Biochemist: The target is bacterial ferritin: MVPNKTHELMNDQIKHELESYYLYLNMAAYFHDQNLDGMASWMRAQAHEEMVHSMKFFNHLVERGAKVTLYPISVLKAAWENPLQAWKEAYDHELFISSKICNLVKVAKEIEDFTSMPLLHWFLEEQIEEEKQTQEVVALLERAGSSGMSLIYADQGLGHRKPGEGSALA

The starting minibinder is: MTDEALEALDRNPTLADAKKMLRKMLRRVRADERRPRNHPERAQLLIDEYRDDIRAVEEALARQ

Backbone model:
Amino acid sequence: MVPNKTHELMNDQIKHELESYYLYLNMAAYFHDQNLDGMASWMRAQAHEEMVHSMKFFNHLVERGAKVTLYPISVLKAAWENPLQAWKEAYDHELFISSKICNLVKVAKEIEDFTSMPLLHWFLEEQIEEEKQTQEVVALLERAGSSGMSLIYADQGLGHRKPGEGSALA
Amino acid sequence: MTDEALEALDRNPTLADAKKMLRKMLRRVRADERRPRNHPERAQLLIDEYRDDIRAVEEALARQ
Repeated sequence: MVPNKTHELMNDQIKHELESYYLYLNMAAYFHDQNLDGMASWMRAQAHEEMVHSMKFFNHLVERGAKVTLYPISVLKAAWENPLQAWKEAYDHELFISSKICNLVKVAKEIEDFTSMPLLHWFLEEQIEEEKQTQEVVALLERAGSSGMSLIYADQGLGHRKPGEGSALA
Repeated sequence: MTDEALEALDRNPTLADAKKMLRKMLRRVRADERRPRNHPERAQLLIDEYRDDIRAVEEALARQ
């Protein structure tokens, strides 16, 4: 199979989604160390979803007969000053991923790789929800300020999301 | 989205299949139960992108 430009970018995207997996897993470890087990659980579930996202691109390339190339992945960050900073960086990271998905859509259209469009549109919709979810937590923690009770309230609410409970999302 | 449609996202659909999937996804986005409520401007941009991409697939089909 002769590779095309969307195939190259999809291999890059596998790397980006796996780096997201590591980022959210590191955030889960950070929140655990902070005794914020609800936020840790939320981040563990999110890390699982990023693995699912990487596999969607992996599987699409395999179905196309394209070569999958697994690039080295980086540990983007593993320490934060406080929970609000960690959530702000999660939001910023989702904006970065959204920009990569938007670029994939643009390139796929330019080279007429139209059969990739349903997958890419699924990601466009998914990114709207992921930006919203992280932004809402940032707003909540900004209102909480330094209040320990408000932080505990936020943590308990976020704890409803357990690792593995979202495995049926795909 | 049905289980069949979710599995099709991982596959390499034909152009006809891609058009059908995009139209189904667009209908879902426009339905009240699926419409993004917090960001109406982003929702409209997404709808416009679906429409543009469906048109592009239709043009490619016409060239077959």

Structural biologist: Every structure and binding effect here, however plausible, is computed rather than measured.

Biochemist: What does R35→M do, in the binder's third helix?

Structural biologist: That swap is computed to be favorable, and the mutant becomes the template for further swaps. The arginine has no lasting contact, while methionine grazes the target's I128. Binder H39 and R42 also settle against target K132 and I128, respectively, so an uncharged side chain may help this end fit.

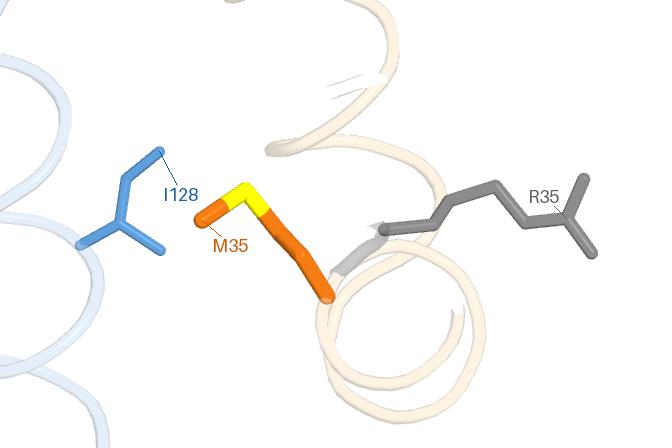
R35→M near target I128, with the old side chain gray, the new one orange and target residues blue. Each close-up shows one of several predicted models, with close polar atoms joined by dashes; the text counts only contacts that most of the models share.

Biochemist: And P13→G, in the loop after helix 1?

Structural biologist: It is predicted to be severely damaging. Proline rests on the target's T115, whereas the mutant has no reliable binding position. Glycine removes the ring and frees the backbone, which may unsettle the loop.

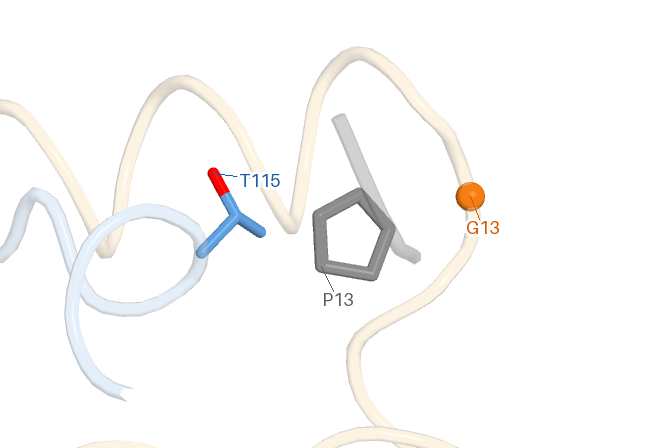
P13→G by target T115, overlaid on the template's pose.

Biochemist: What about M25→F in helix 2?

Structural biologist: Strongly unfavorable, as computed. Methionine lies against target P118, H121 and W122, and with phenylalanine the binder cannot be placed convincingly. A flexible chain probably fits between those rings better than a rigid one.

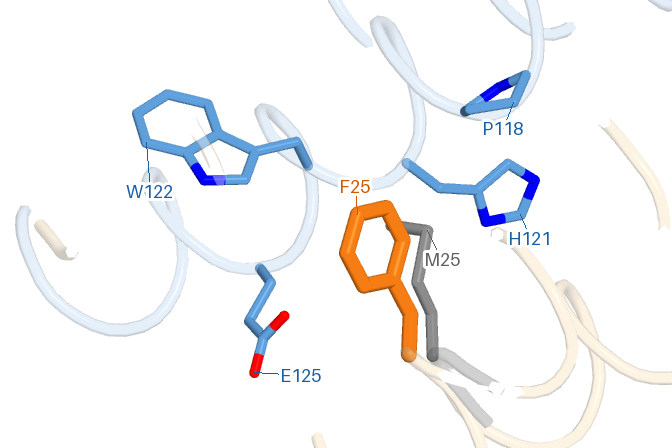
M25→F among target P118, H121, W122 and E125.

Biochemist: One turn earlier, L22→E?

Structural biologist: Heavy damage is predicted. Leucine covers the target's M117, P118 and H121, but glutamate yields no trustworthy complex. Burying a charge against that largely nonpolar patch is likely costly.

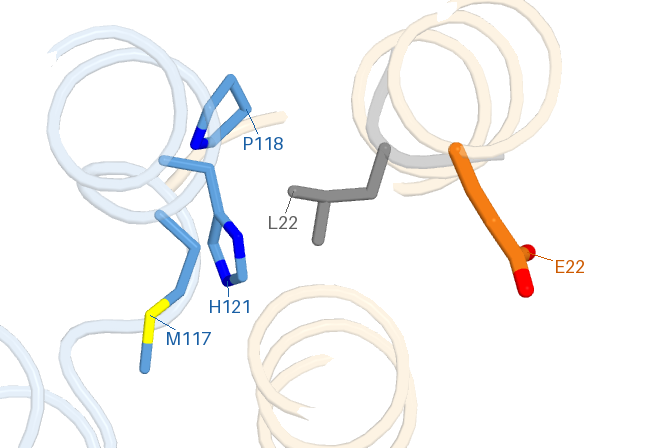
L22→E by target M117, P118 and H121, overlaid on the template's pose.

Biochemist: How does Y50→K fare in helix 4?

Structural biologist: It is computed to be highly unfavorable. Tyrosine leans on target H121 and hydrogen-bonds to E125. Lysine could in principle pair with that glutamate, yet no dependable pose emerges, suggesting that the ring's packing matters.

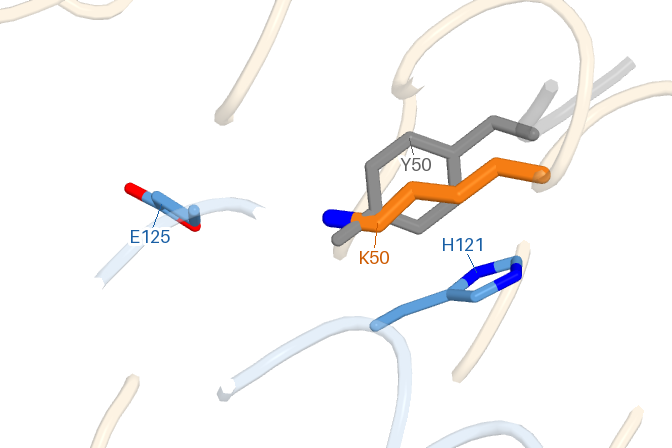
Y50→K beside target H121 and E125.

Biochemist: And R63→T, near the binder's C-terminus?

Structural biologist: That is predicted to be damaging, though less drastically. Arginine forms a salt bridge with E112 in a target loop. Threonine, short and neutral, keeps no consistent hold on the target.

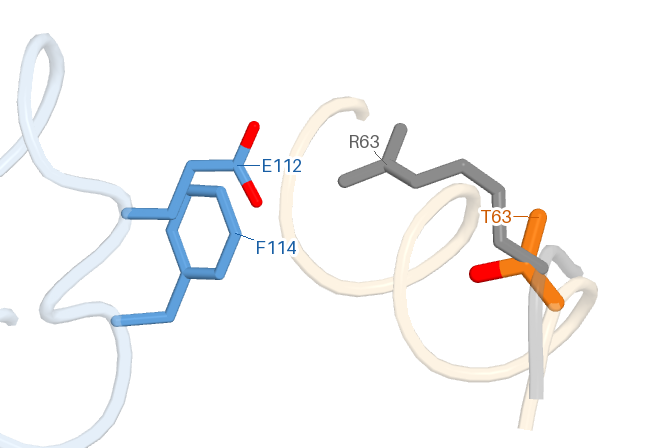
R63→T near target E112 and F114.

Biochemist: What happens with L22→Y?

Structural biologist: The computed effect is very unfavorable. Leucine's fit against target M117, P118 and H121 gives way to an uncertain placement. Tyrosine is bulkier and, like glutamate, has a polar tip, so both shape and polarity may count here.

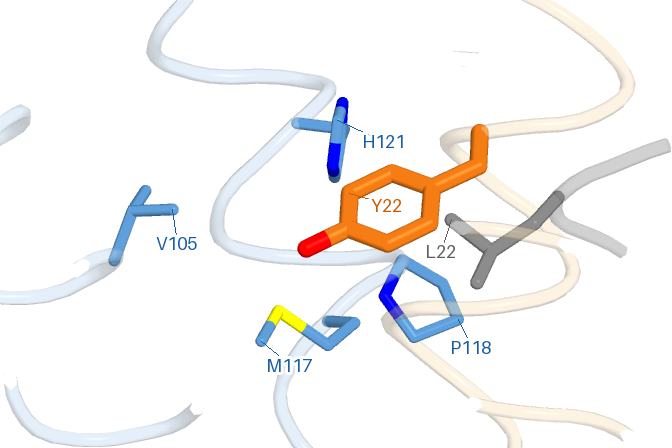
L22→Y by target V105, M117, P118 and H121, overlaid on the template's pose.

Biochemist: Take L46→R, E49→Y, D52→L and R63→K together, all in helix 4.

Structural biologist: The set is predicted to be badly damaging, with no credible complex. In the template, L46 lies on target L124, E125 and I128, while E49 and R63 pair with target K109 and E112, and D52 just brushes K109. No single swap can be blamed.

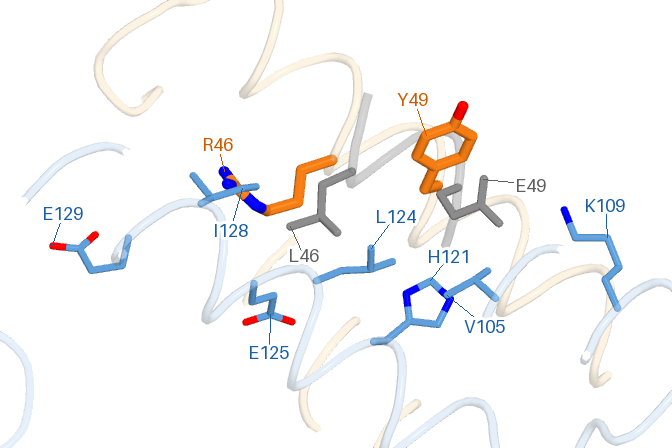
L46→R and E49→Y near target K109, H121, L124 and I128, overlaid on the template's pose.

Biochemist: What of P13→R, L22→F, R42→I and L46→H?

Structural biologist: This mutant is computed to be deeply unfavorable and lacks a settled pose. It alters the loop proline and both interface leucines, and removes the charge R42 offers target E131. Any of these could contribute.

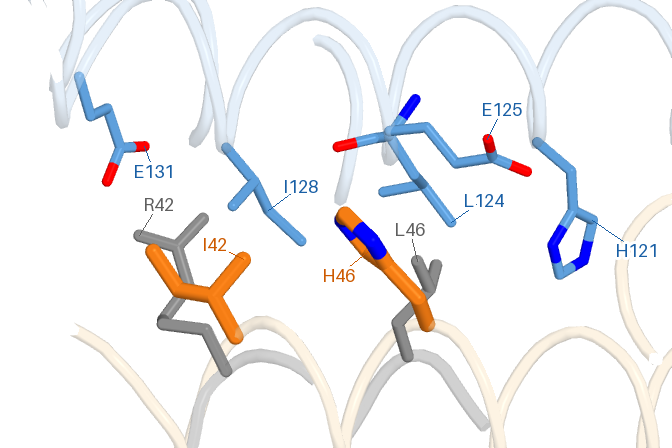
L46→H and R42→I near target L124, I128 and E131, overlaid on the template's pose.

Biochemist: And R11→D, L15→M, L22→K and Y50→H?

Structural biologist: Serious damage is predicted, and the binder's position is unresolved. R11 only skims target H60 and E63, and L15 sits on target F114. Given the single mutants, I suspect the swaps at L22 and Y50, both next to target H121, but neither is isolated here.

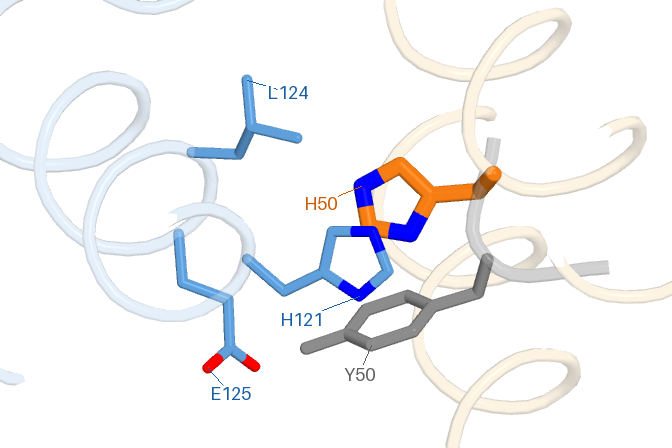
Y50→H beside target H121, L124 and E125.

Biochemist: What does D53→T do in helix 4?

Structural biologist: It is predicted to be highly advantageous, and this becomes the template. Threonine gives up aspartate's salt bridge to target K109 but still touches M117 and H121 and hydrogen-bonds to the latter. A neutral residue may suit that partly nonpolar spot better. Helix 1 also changes partners: binder D3 replaces D10 at target K56, and L6 meets target P118 and L119, while L9 leaves target W122.

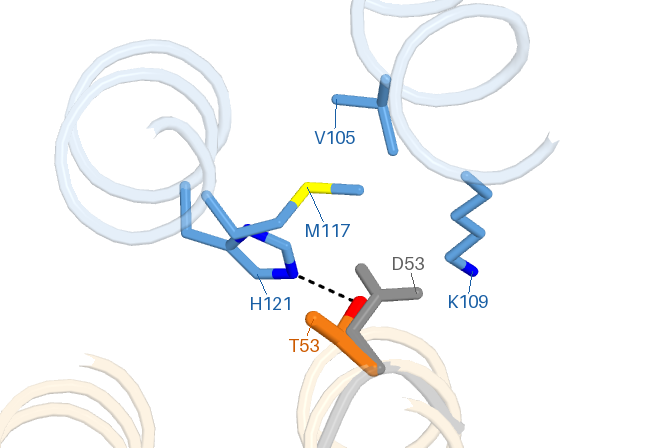
D53→T among target V105, K109, M117 and H121.

Biochemist: How about L6→K, M21→Y, L22→V and E49→G?

Structural biologist: Together they are computed to be sharply unfavorable, leaving no reliable arrangement. Binder L6, M21 and L22 all touch target P118, so that cluster is changed in charge and shape just as E49's link to target K109 is removed. Their shares can't be separated.

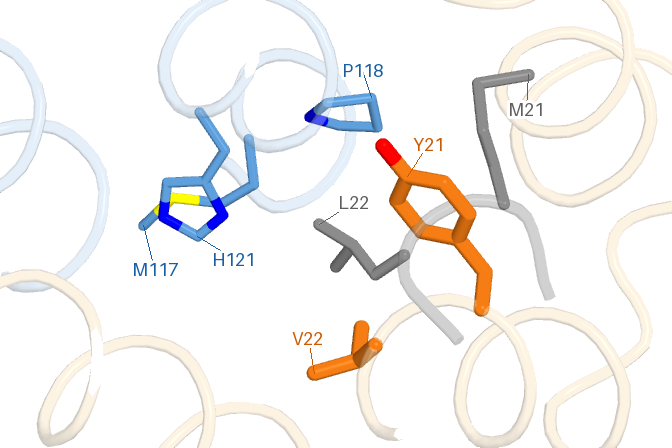
L22→V and M21→Y by target M117, P118 and H121.

Biochemist: And V29→K, N38→Y, E49→D and A60→I?

Structural biologist: The combination is predicted to be very damaging. Locally it looks reasonable: K29 adds a salt bridge to target E125, Y38 leans on K132, D49 still pairs with K109, and I60 stays on F114. However, binder D3 and L6 lose their partners. Which swap causes that is unclear.

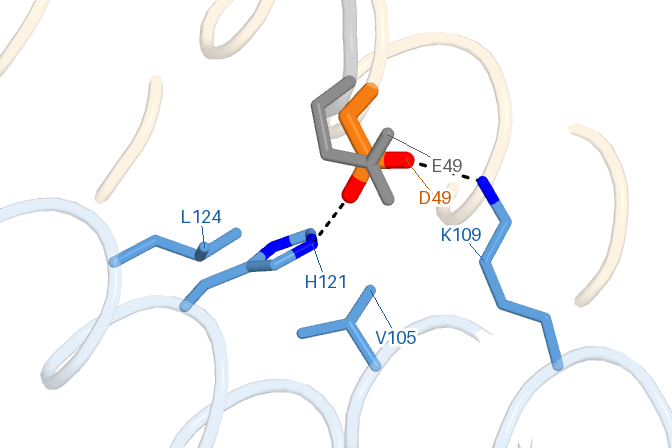
E49→D near target V105, K109, H121 and L124.

Biochemist: What about V57→T in helix 4?

Structural biologist: Despite the similar shape, it is computed to be strongly unfavorable. Both residues touch target F114, but threonine brings a hydroxyl to a position that probably prefers hydrocarbon. Binder D3 and L6 also disengage, although L9 picks up target L119 and W122.

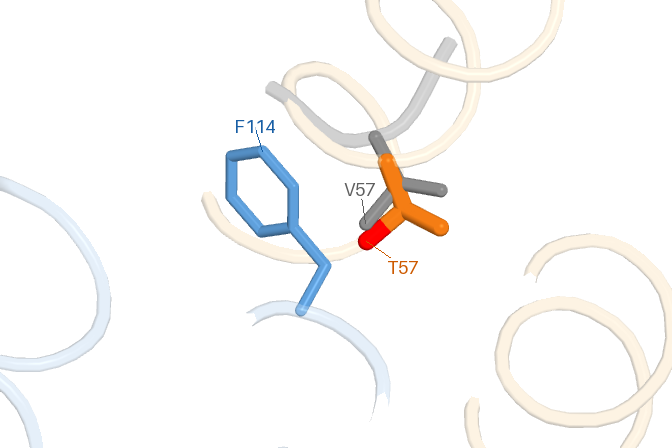
V57→T against target F114.

Biochemist: And D10→W in helix 1?

Structural biologist: The prediction is that it is greatly damaging. In the template, aspartate hydrogen-bonds to target H60, touches E63 and forms a salt bridge with R64. Tryptophan loses that bridge, keeps a backbone hydrogen bond with H60 and lies on P118. Binder D3 and L6 let go, suggesting that the large ring displaces the helix.

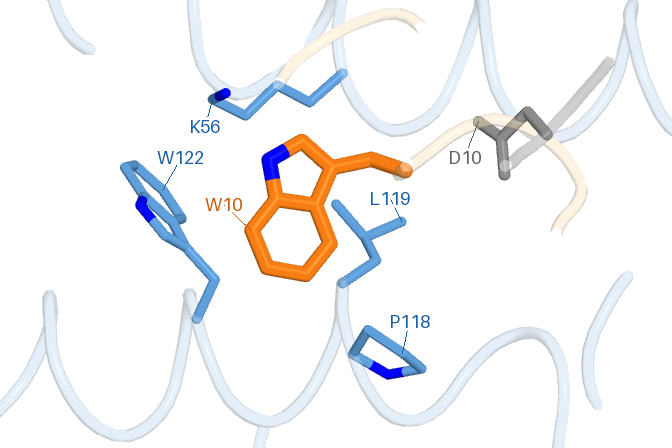
D10→W near target K56, P118, L119 and W122, with the old binder overlaid on the new pose.

Biochemist: What comes of M1→V, M21→L, E49→S and A56→L?

Structural biologist: This mutant is predicted to be advantageous and takes over as the template. Serine gives up the salt bridge to target K109 and hydrogen-bonds to H121, as binder T53 stops doing so. L56 reaches target K109 as well as alanine's partner F114. L21 stays on target P118, and V1, like the methionine, scarcely meets W122, which binder L6 now contacts. Fuller nonpolar packing may help, but the credit belongs to the group.

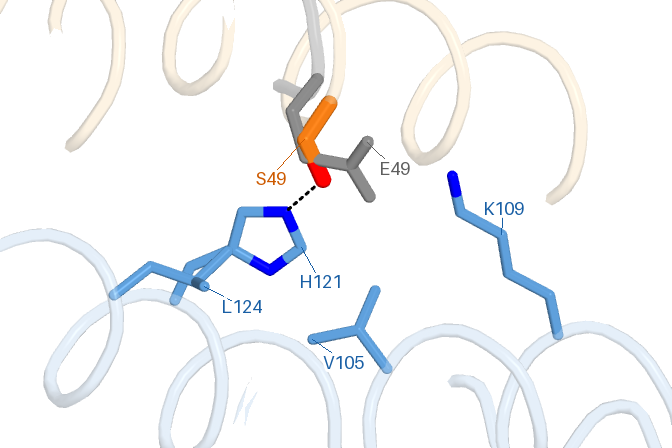
E49→S near target V105, K109, H121 and L124.

Biochemist: And L9→N, D10→L, P13→L and L21→Q?

Structural biologist: They are computed to be unfavorable. N9 loses leucine's contact with target P118, while L10 gives up H60 and R64 and hardly reaches E63. L13 keeps target T115 but not R64, and Q21 remains on P118. Together these probably loosen the N-terminal side.

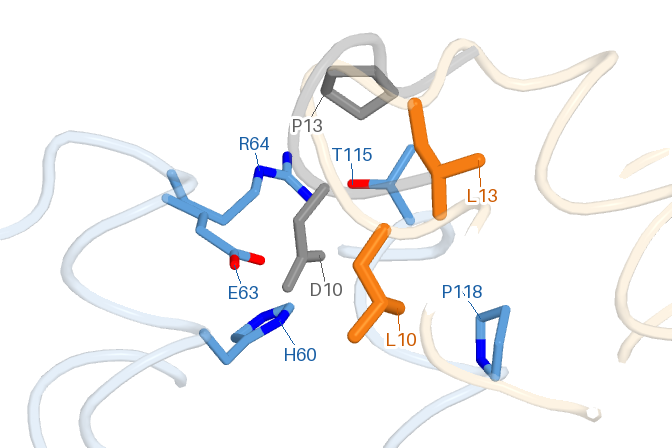
D10→L and P13→L near target H60, E63, R64, T115 and P118.

Biochemist: What about T14→N, A18→M, H39→E and L46→R?

Structural biologist: Major damage is predicted, with no convincing placement. In the template, T14 and A18 border target T115, H39 lies on I128 and K132, and L46 covers L124, E125 and I128. Crowding near T115 or new charges near I128 could be responsible.

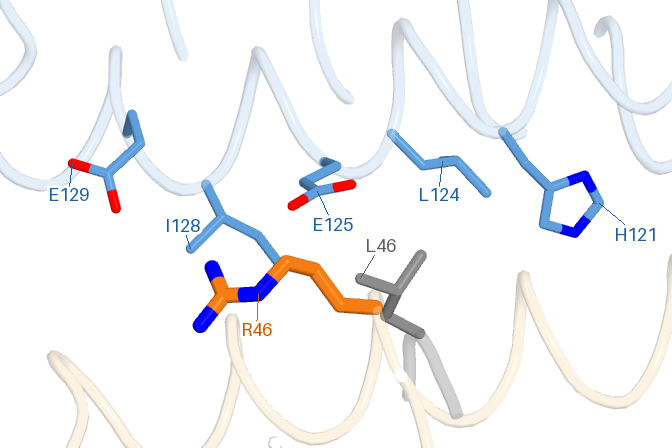
L46→R near target L124, E125 and I128, overlaid on the template's pose.

Biochemist: And D52→L alone?

Structural biologist: It is predicted to be tolerated, with essentially no change, and the template stays. Aspartate's salt bridge to target K109 becomes a glancing leucine contact, so that charge pair seems dispensable.

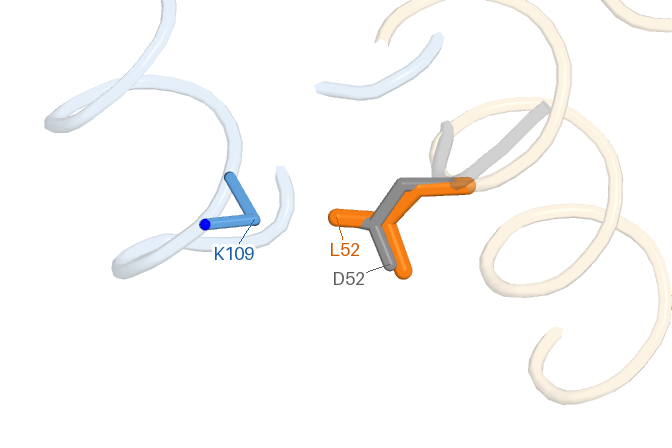
D52→L beside target K109.

Biochemist: Which design comes out best?

Structural biologist: The one carrying M1→V, M21→L, R35→M, E49→S, A56→L and D53→T, with a confidently modelled interface and far better predicted binding than the start: VTDEALEALDRNPTLADAKKLLRKMLRRVRADERMPRNHPERAQLLIDSYRDTIRLVEEALARQ

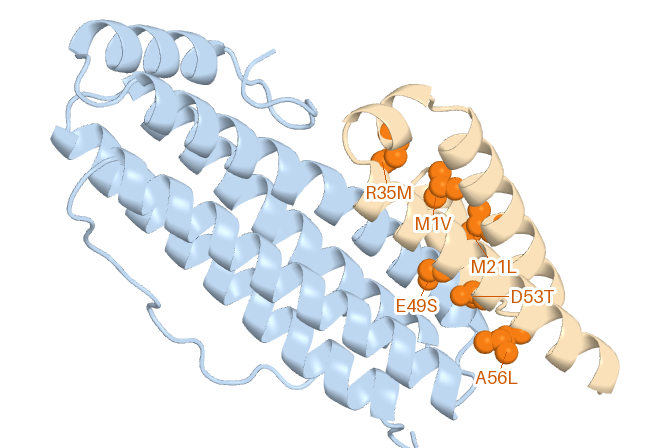
The final complex, with the target pale blue, the binder pale orange and side chains that differ from the start as orange spheres.

Biochemist: So what does this target want from a binder?

Structural biologist: The predictions favor close, mostly nonpolar coverage of the target from F114 to I128. On the binder, that means leucine at 22 and flexible methionine at 25 around target P118, with leucines 6, 9 and 21 alongside. They favor Y50 and neutral T53 by target H121, nonpolar V57 on F114, methionine at 35 near I128, and P13 in the loop. L46 probably matters too, though it changes only in groups, as do S49 and L56.

At the edges, they favor binder D10 facing target R64, R63 facing E112, and probably D3 facing K56. Salt bridges to target K109 appear less important. The things to avoid are charge at binder 22 or 50, aromatic rings at 10, 22 or 25, a hydroxyl at 57 and glycine at 13.